Student: A tyrosine on a strand of the target, pyrimidine/purine nucleoside phosphorylase from Synergistales, faces both helices of a 69-residue minibinder.

The target: MSEFINSVDVKVKVNIYCDGKVQSRTLRYPDGKTQTLGVYLPGEFEFHSDGPEKVVMTAGAVEVLFPGDKGWRLVETGGCYDVPANTVFKVRCSEISEYICDFL

The starting binder: SPDELLTDAEVQAEIEVLYKAAWAHAKTGDESEADDRQHRENQRRLTRLRAIRSRRERLRAAGLKPPNQ

Here is the predicted structure of the unmutated complex.
């Protein structure tokens, strides 16, 4: 994972979710593609994707739960999880965790 | 708030619509004042709807009938 991302526009206003416990910053690349850099504070959260995403954990660890899963799946730093389009899913963590989300 | 008049199904449907809107807001990255104002309004409504959902769940767990069923 590169320590720096170069040549991007950074949206000044932060995206706040879950009463401040989840926060993300949108980056826009020269080709128009976007991604977010985000933080989960400890807690359990519900999300709903409208399109597919890939999320890479860059610090800490989370557990994720998708429709039909029998139990939570651990995703540690360096790991990733894929979110199908139009999916309601949950994320929980017991430590501050960081991620990069690519909109596919 | 008119949101107190929604059924459980309507509350859940609105929550999902607003989560999708938040997802789109994060993806587009538009800095228009109107888009950011709409996002803030949507987040405030999400907070209300989640509180309604949680309150009704607590009433059911206690054996009580939630309003607007």
């Amino acid at each position: 994972m590169s320590e720096f991302i170069n040549s991007v526009d950074v949206k000044v206003k932060v995206n706040i979710y879950c009463d401040g416990k989840v926060q993300s910053r949108t980056l826009r690349y020269p080709d128009g593609k976007t991604q977010t850099l985000g933080v989960y504070l400890p807690g359990e959260f519900e999300f709903h994707s409208d399109g597919p995403e890939k999320v890479v954990m860059t610090a800490g660890a989370v557990e994720v739960l998708f429709p039909g899963d029998k139990g939570w799946r651990l995703v540690e730093t360096g790991g990733c999880y894929d979110v199908p389009a139009n999916t309601v899913f949950k994320v929980r963590c017991s430590e501050i965790s960081e991620y990069i989300c690519d909109f596919l | 708030s008119p949101d107190e008049l929604l059924t459980d199904a309507e509350v859940q449907a609105e929550i999902e619509v607003l989560y999708k809107a938040a997802w789109a807001h994060a993806k587009t990255g538009d800095e228009s004042e109107a888009d950011d104002r709409q996002h803030r309004e949507n987040q405030r409504r999400l907070t209300r709807l989640r509180a309604i959902r949680s309150r009704r769940e607590r009433l059911r767990a206690a054996g009580l009938k939630p309003p607007n069923q």

Tutor: That is the target's Tyr17. Every structure and binding effect we discuss is computed, not measured in a laboratory.

Student: What does the mutation A26N do in helix 1?

Tutor: It is predicted to bind worse. Binder Ala26 makes a backbone hydrogen bond to target Thr26, whereas the variant cannot be placed reliably. Polar asparagine may be costly to bury here.

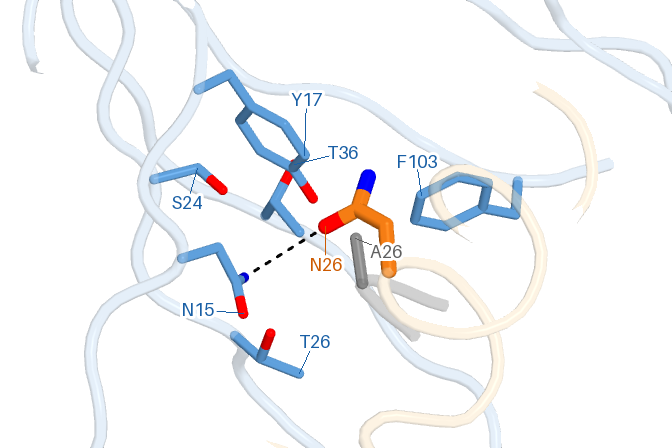
A26N near target Tyr17 and Thr26, with the old side chain gray, the new one orange and target residues blue. Throughout, dashed lines are the polar contacts of just the one model drawn; the text counts only contacts that most of the models share.

Student: And Y19F with Q43S, one in each helix?

Tutor: Predicted affinity is far lower. Binder Tyr19 rests against target Glu46 and His48, while Gln43 grazes Ile16 and Tyr17. No dependable arrangement emerges to show which mutation hurts.

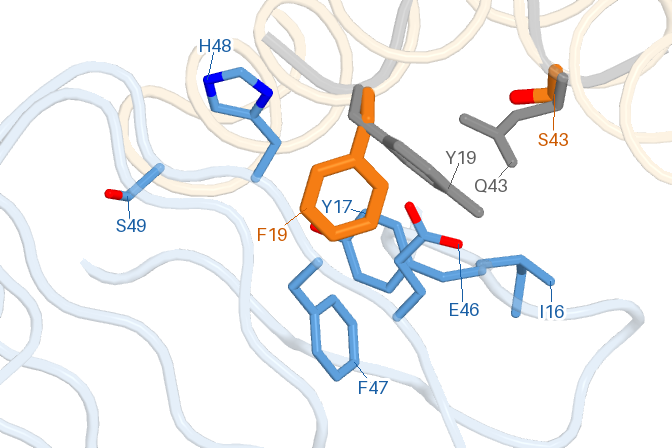
Y19F and Q43S overlaid on the earlier pose, near target Tyr17 and His48.

Student: Suppose Y19F comes with D30G, in the loop?

Tutor: That is predicted to bind far better, becoming the best design so far. Binder Phe19 keeps tyrosine's partners, and Gly30 trades a salt bridge with target Arg28 for a backbone hydrogen bond, while Gly29 takes over bonding to target Lys11. Glycine's flexibility may help the loop settle, though neither mutation is isolated. Q43S now looks the likelier culprit in the previous round.

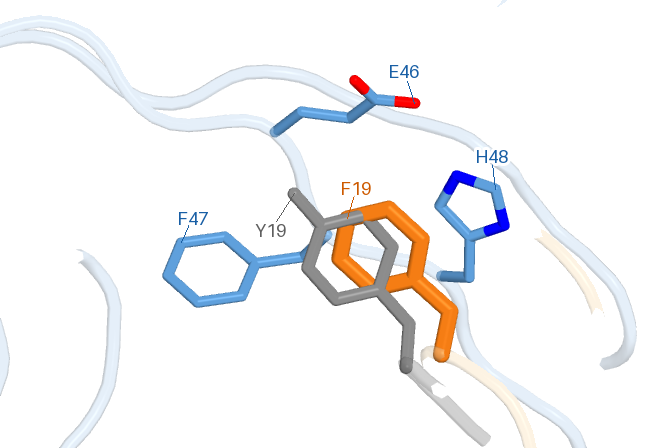
Y19F beside target Glu46 and His48.

Student: Building on that, what about A26V, Q43W and R50N?

Tutor: The predicted effect is strongly negative, with no trustworthy pose. Beforehand, binder Ala26, Gln43 and Arg50 meet target Phe103, Tyr17 and Glu46, respectively. Added bulk or the loss of arginine's salt bridge could be responsible.

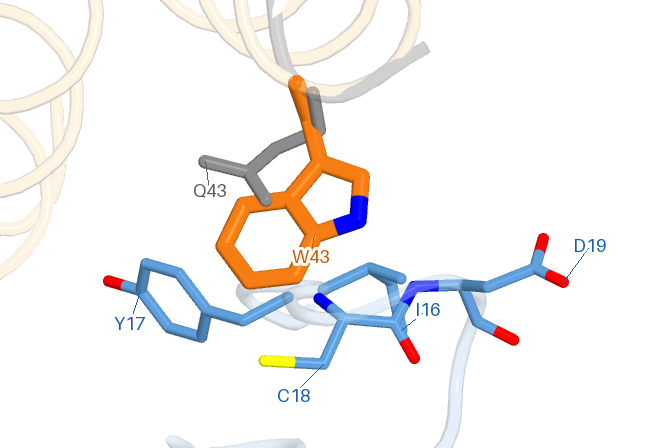
Q43W overlaid on the earlier pose, near target Tyr17 and Cys18.

Student: How do F19H and H39Y fare?

Tutor: They are computed to be unfavorable. Binder His19 hydrogen-bonds to target His48 but leaves Glu46, and Tyr39, in helix 2, shifts from target Tyr17 to Asn15. The new bond may not repay the lost packing.

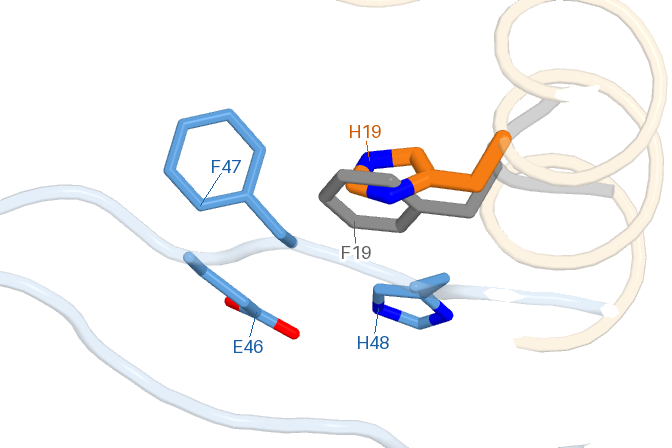
F19H beside target Glu46 and His48.

Student: What of A26V, R40G and T47K?

Tutor: Predicted affinity is lower. Binder Val26 reaches target Asn15 and Tyr17, and Lys47 pairs with target Asp19. However, Gly40 gives up arginine's hold on target Val14 and Ile16, and glycine may also loosen helix 2.

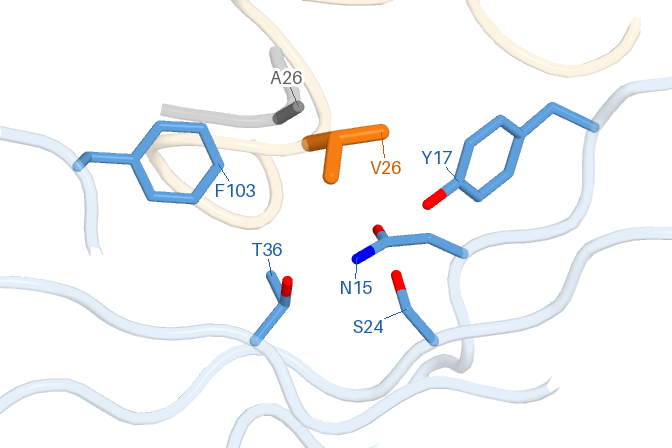
A26V near target Asn15, Tyr17 and Phe103.

Student: And F19W alone?

Tutor: It is predicted to bind better and is carried forward. Binder Trp19 keeps target His48 and exchanges Glu46 for Tyr17 and Phe47. The larger ring plausibly spans these aromatic residues well enough to outweigh binder Arg50's lost salt bridge.

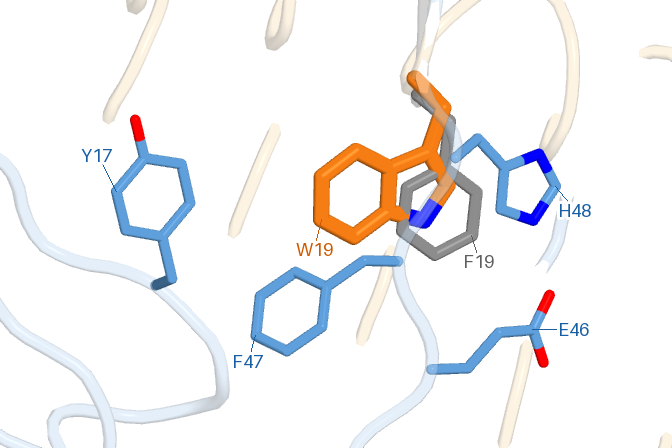
F19W among target Tyr17, Phe47 and His48.

Student: What happens with A26E, D36K and R50M?

Tutor: They are computed to be highly unfavorable, leaving the binder's placement uncertain. Binder Asp36 normally pairs with target Lys11 and lies against Lys13, so lysine there probably meets repulsion. Glu26 also puts a charge where alanine touches the target's nonpolar Phe103.

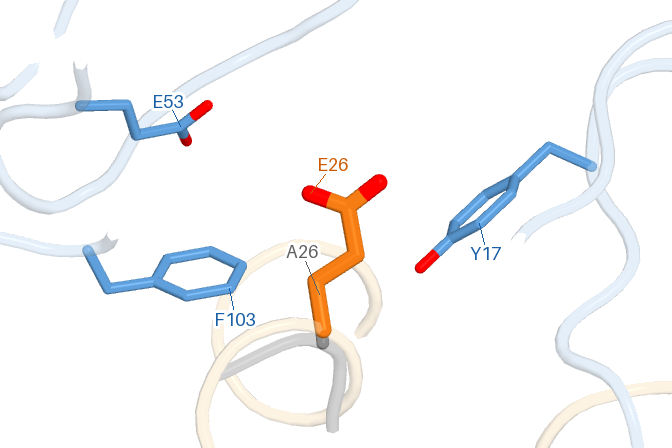
A26E overlaid on the earlier pose, near target Tyr17, Glu53 and Phe103.

Student: How about D36E with Q43E?

Tutor: The pair is predicted to bind far worse. Binder Glu36 loses the salt bridge to target Lys11, suggesting that length matters as well as charge. Glu43 keeps glutamine's contacts with target Tyr17 and Cys18, but its charge may be unwelcome there.

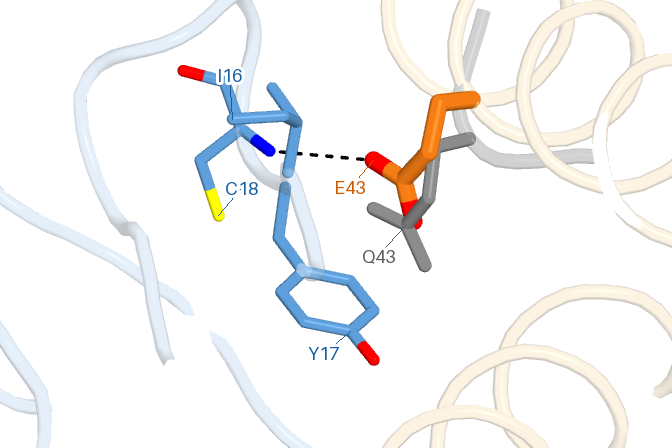
Q43E beside target Tyr17 and Cys18.

Student: And E16D with R53P?

Tutor: Predicted affinity is about the same, so neither is kept. Binder Asp16 gains a hydrogen bond to target His48, while Pro53 drops a salt bridge to target Glu46. These changes may cancel.

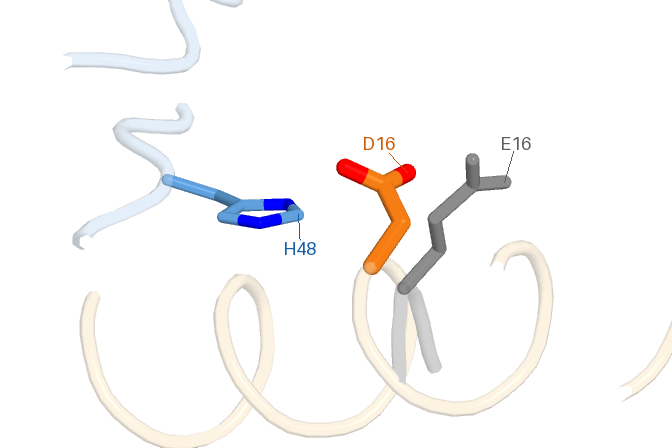
E16D beside target His48.

Student: What does a round with A26L, H39F and R50M give?

Tutor: The predicted effect is positive, making this the best design so far. Binder Leu26 and Phe39 both lie against target Asn15 and Tyr17, giving up alanine's contact with Phe103 and histidine's bond to the Ile16 backbone. Met50 stays against target Glu46. Nonpolar cover around the tyrosine may explain the gain, but the credit belongs to the set.

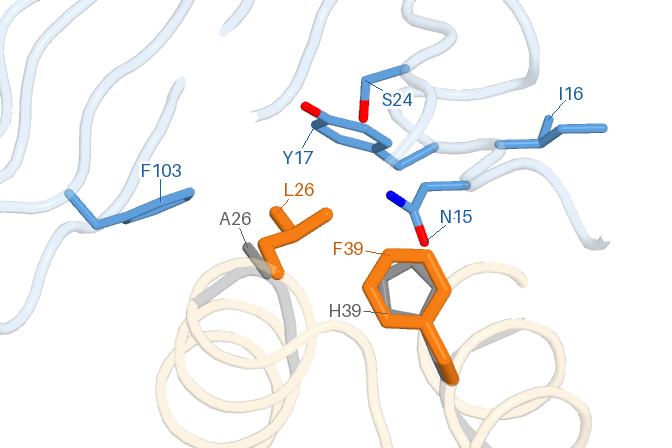
A26L and H39F around target Asn15 and Tyr17.

Student: What if W19F now restores phenylalanine?

Tutor: The predicted effect is roughly neutral, and tryptophan stays. Binder Phe19 returns to target Glu46 and His48, leaving Tyr17 and Phe47. Perhaps tryptophan's reach matters less once binder Leu26 and Phe39 cover the tyrosine.

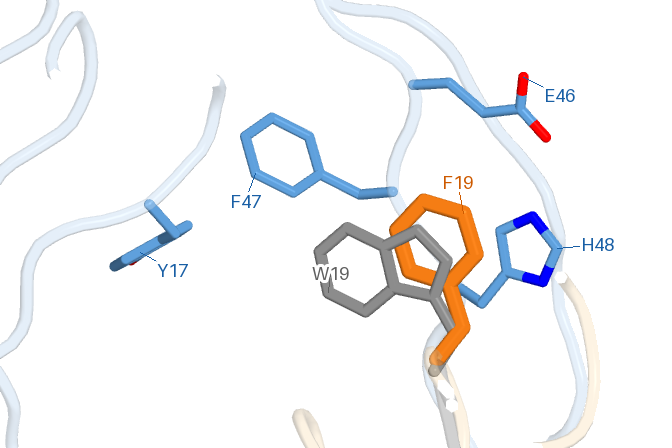
W19F near target Tyr17, Glu46 and His48.

Student: What about G30L, R40H and Q43M?

Tutor: Predicted affinity is much lower, and no convincing complex forms. Leucine may restrict the loop, while the other mutations remove side chains that hydrogen-bond to the target backbone at Val14 and Cys18.

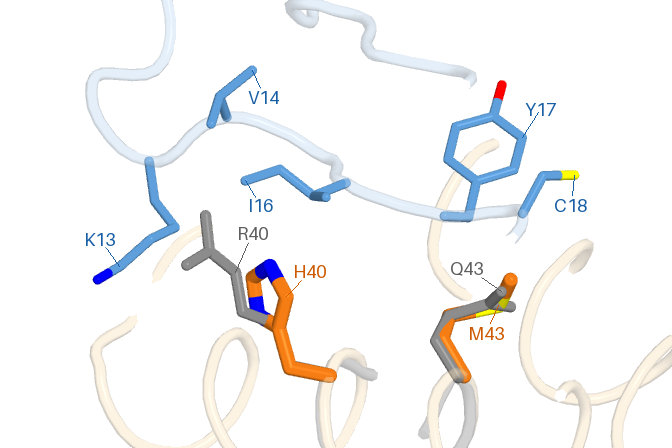
Q43M and R40H overlaid on the earlier pose, near target Val14, Tyr17 and Cys18.

Student: And W23Y, in helix 1?

Tutor: It is predicted to bind worse. Like tryptophan, binder Tyr23 contacts target Ser49, Asp50, Gly51 and Phe103, but it hydrogen-bonds to the Gly51 backbone instead of Glu53. Tryptophan's broader ring and its bond to that acid probably suit the site better.

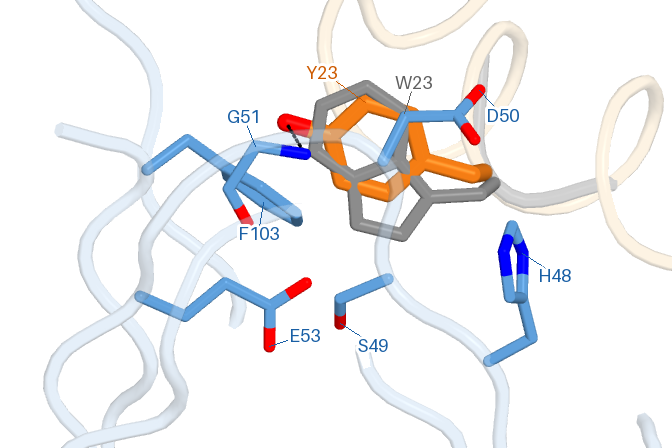
W23Y among target Gly51, Glu53 and Phe103.

Student: How do H25F, G29N and F39L turn out?

Tutor: They are computed to be very unfavorable, with no reliable geometry to inspect. Binder His25 only brushes the target, but Gly29 bonds through its backbone to target Lys11, and Phe39 covers target Tyr17. A strained loop or the missing ring could explain it.

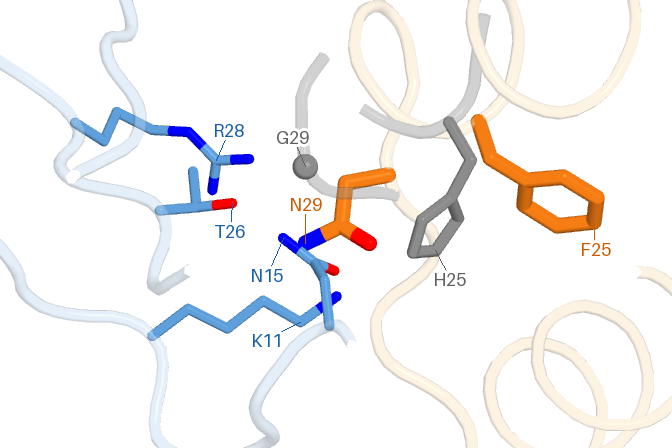
G29N and H25F overlaid on the earlier pose, near target Lys11 and Asn15.

Student: What comes of I15Q with W23R?

Tutor: Predicted affinity is essentially unchanged, and the pair is not adopted. Binder Arg23 retains much of tryptophan's packing and forms salt bridges with target Asp50 and Glu53, while Gln15 leans on target His48. Charge pairing may compensate for the ring.

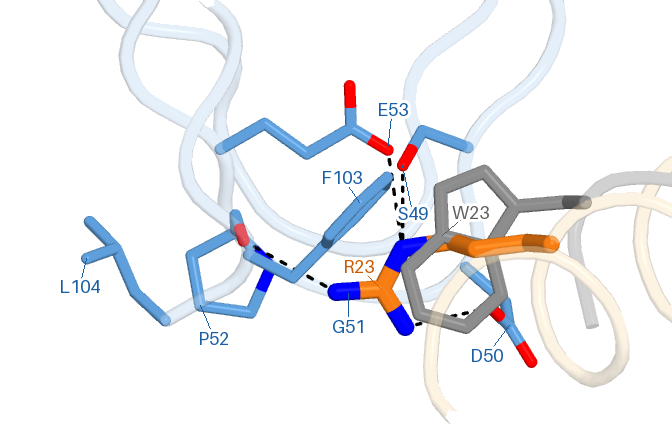
W23R among target Asp50, Glu53 and Phe103.

Student: And E16R, W19H and L26A together?

Tutor: The predicted effect is negative. Binder Arg16 settles against target His48, but His19 and Ala26 both lose touch with target Tyr17. The smaller side chains probably leave it less well covered.

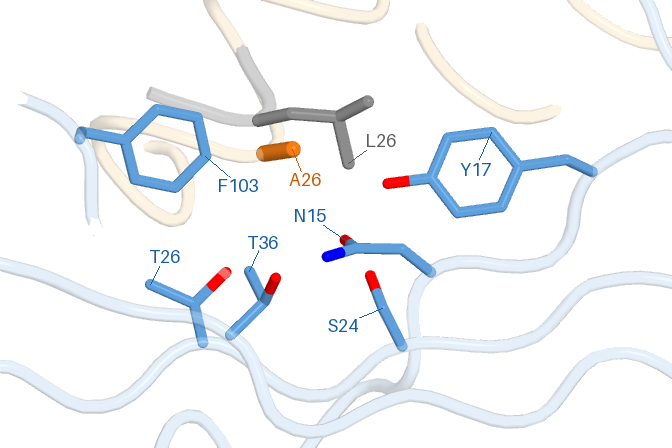
L26A near target Asn15, Tyr17 and Thr26.

Student: What about E16T with L26F?

Tutor: That is predicted to bind worse. Binder Thr16, like glutamate, only skims target His48. Phe26 keeps target Asn15 and Tyr17 and adds Phe103 and Thr26, although binder Gln43 loses its bond to target Cys18. The contacts do not clearly explain the decline.

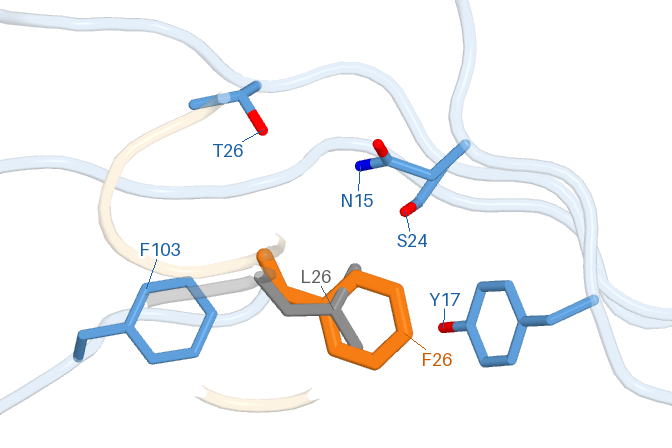
L26F near target Asn15, Tyr17 and Phe103.

Student: Which design is best overall?

Tutor: The one carrying Y19W, A26L, D30G, H39F and R50M, which is predicted to bind far better than the start, with a confidently modelled interface: SPDELLTDAEVQAEIEVLWKAAWAHLKTGGESEADDRQFRENQRRLTRLMAIRSRRERLRAAGLKPPNQ

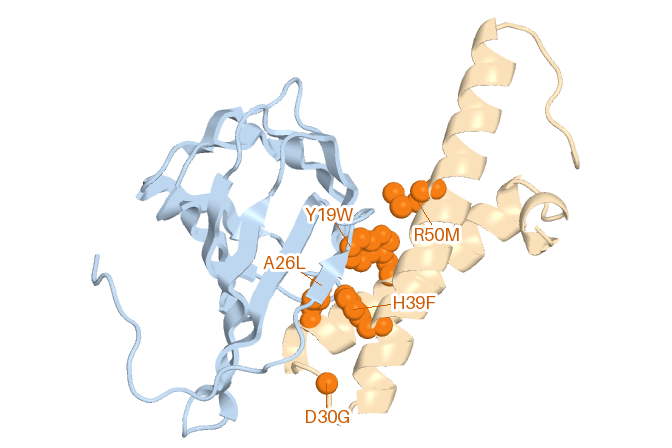
The final complex, with the target pale blue, the binder pale orange and side chains that differ from the start as orange spheres.

Student: So what does this target want from a binder?

Tutor: The predictions favor nonpolar packing around target Tyr17 and His48, with tryptophan or phenylalanine at binder position 19, leucine at 26 and phenylalanine at 39. Position 23 suits a large side chain that lies against target Phe103 and bonds to Glu53: tryptophan, or possibly arginine. They also favor glycines at loop positions 29 and 30, Asp36 opposite target Lys11, and Arg40 and Gln43 bonding to the target backbone.

They disfavor asparagine at binder position 26 and tyrosine at 23. Less certainly, since these mutations come in groups, they argue against histidine at 19, a charge or aromatic ring at 26, larger residues at 29 and 30, and replacing Asp36, Arg40 or Gln43.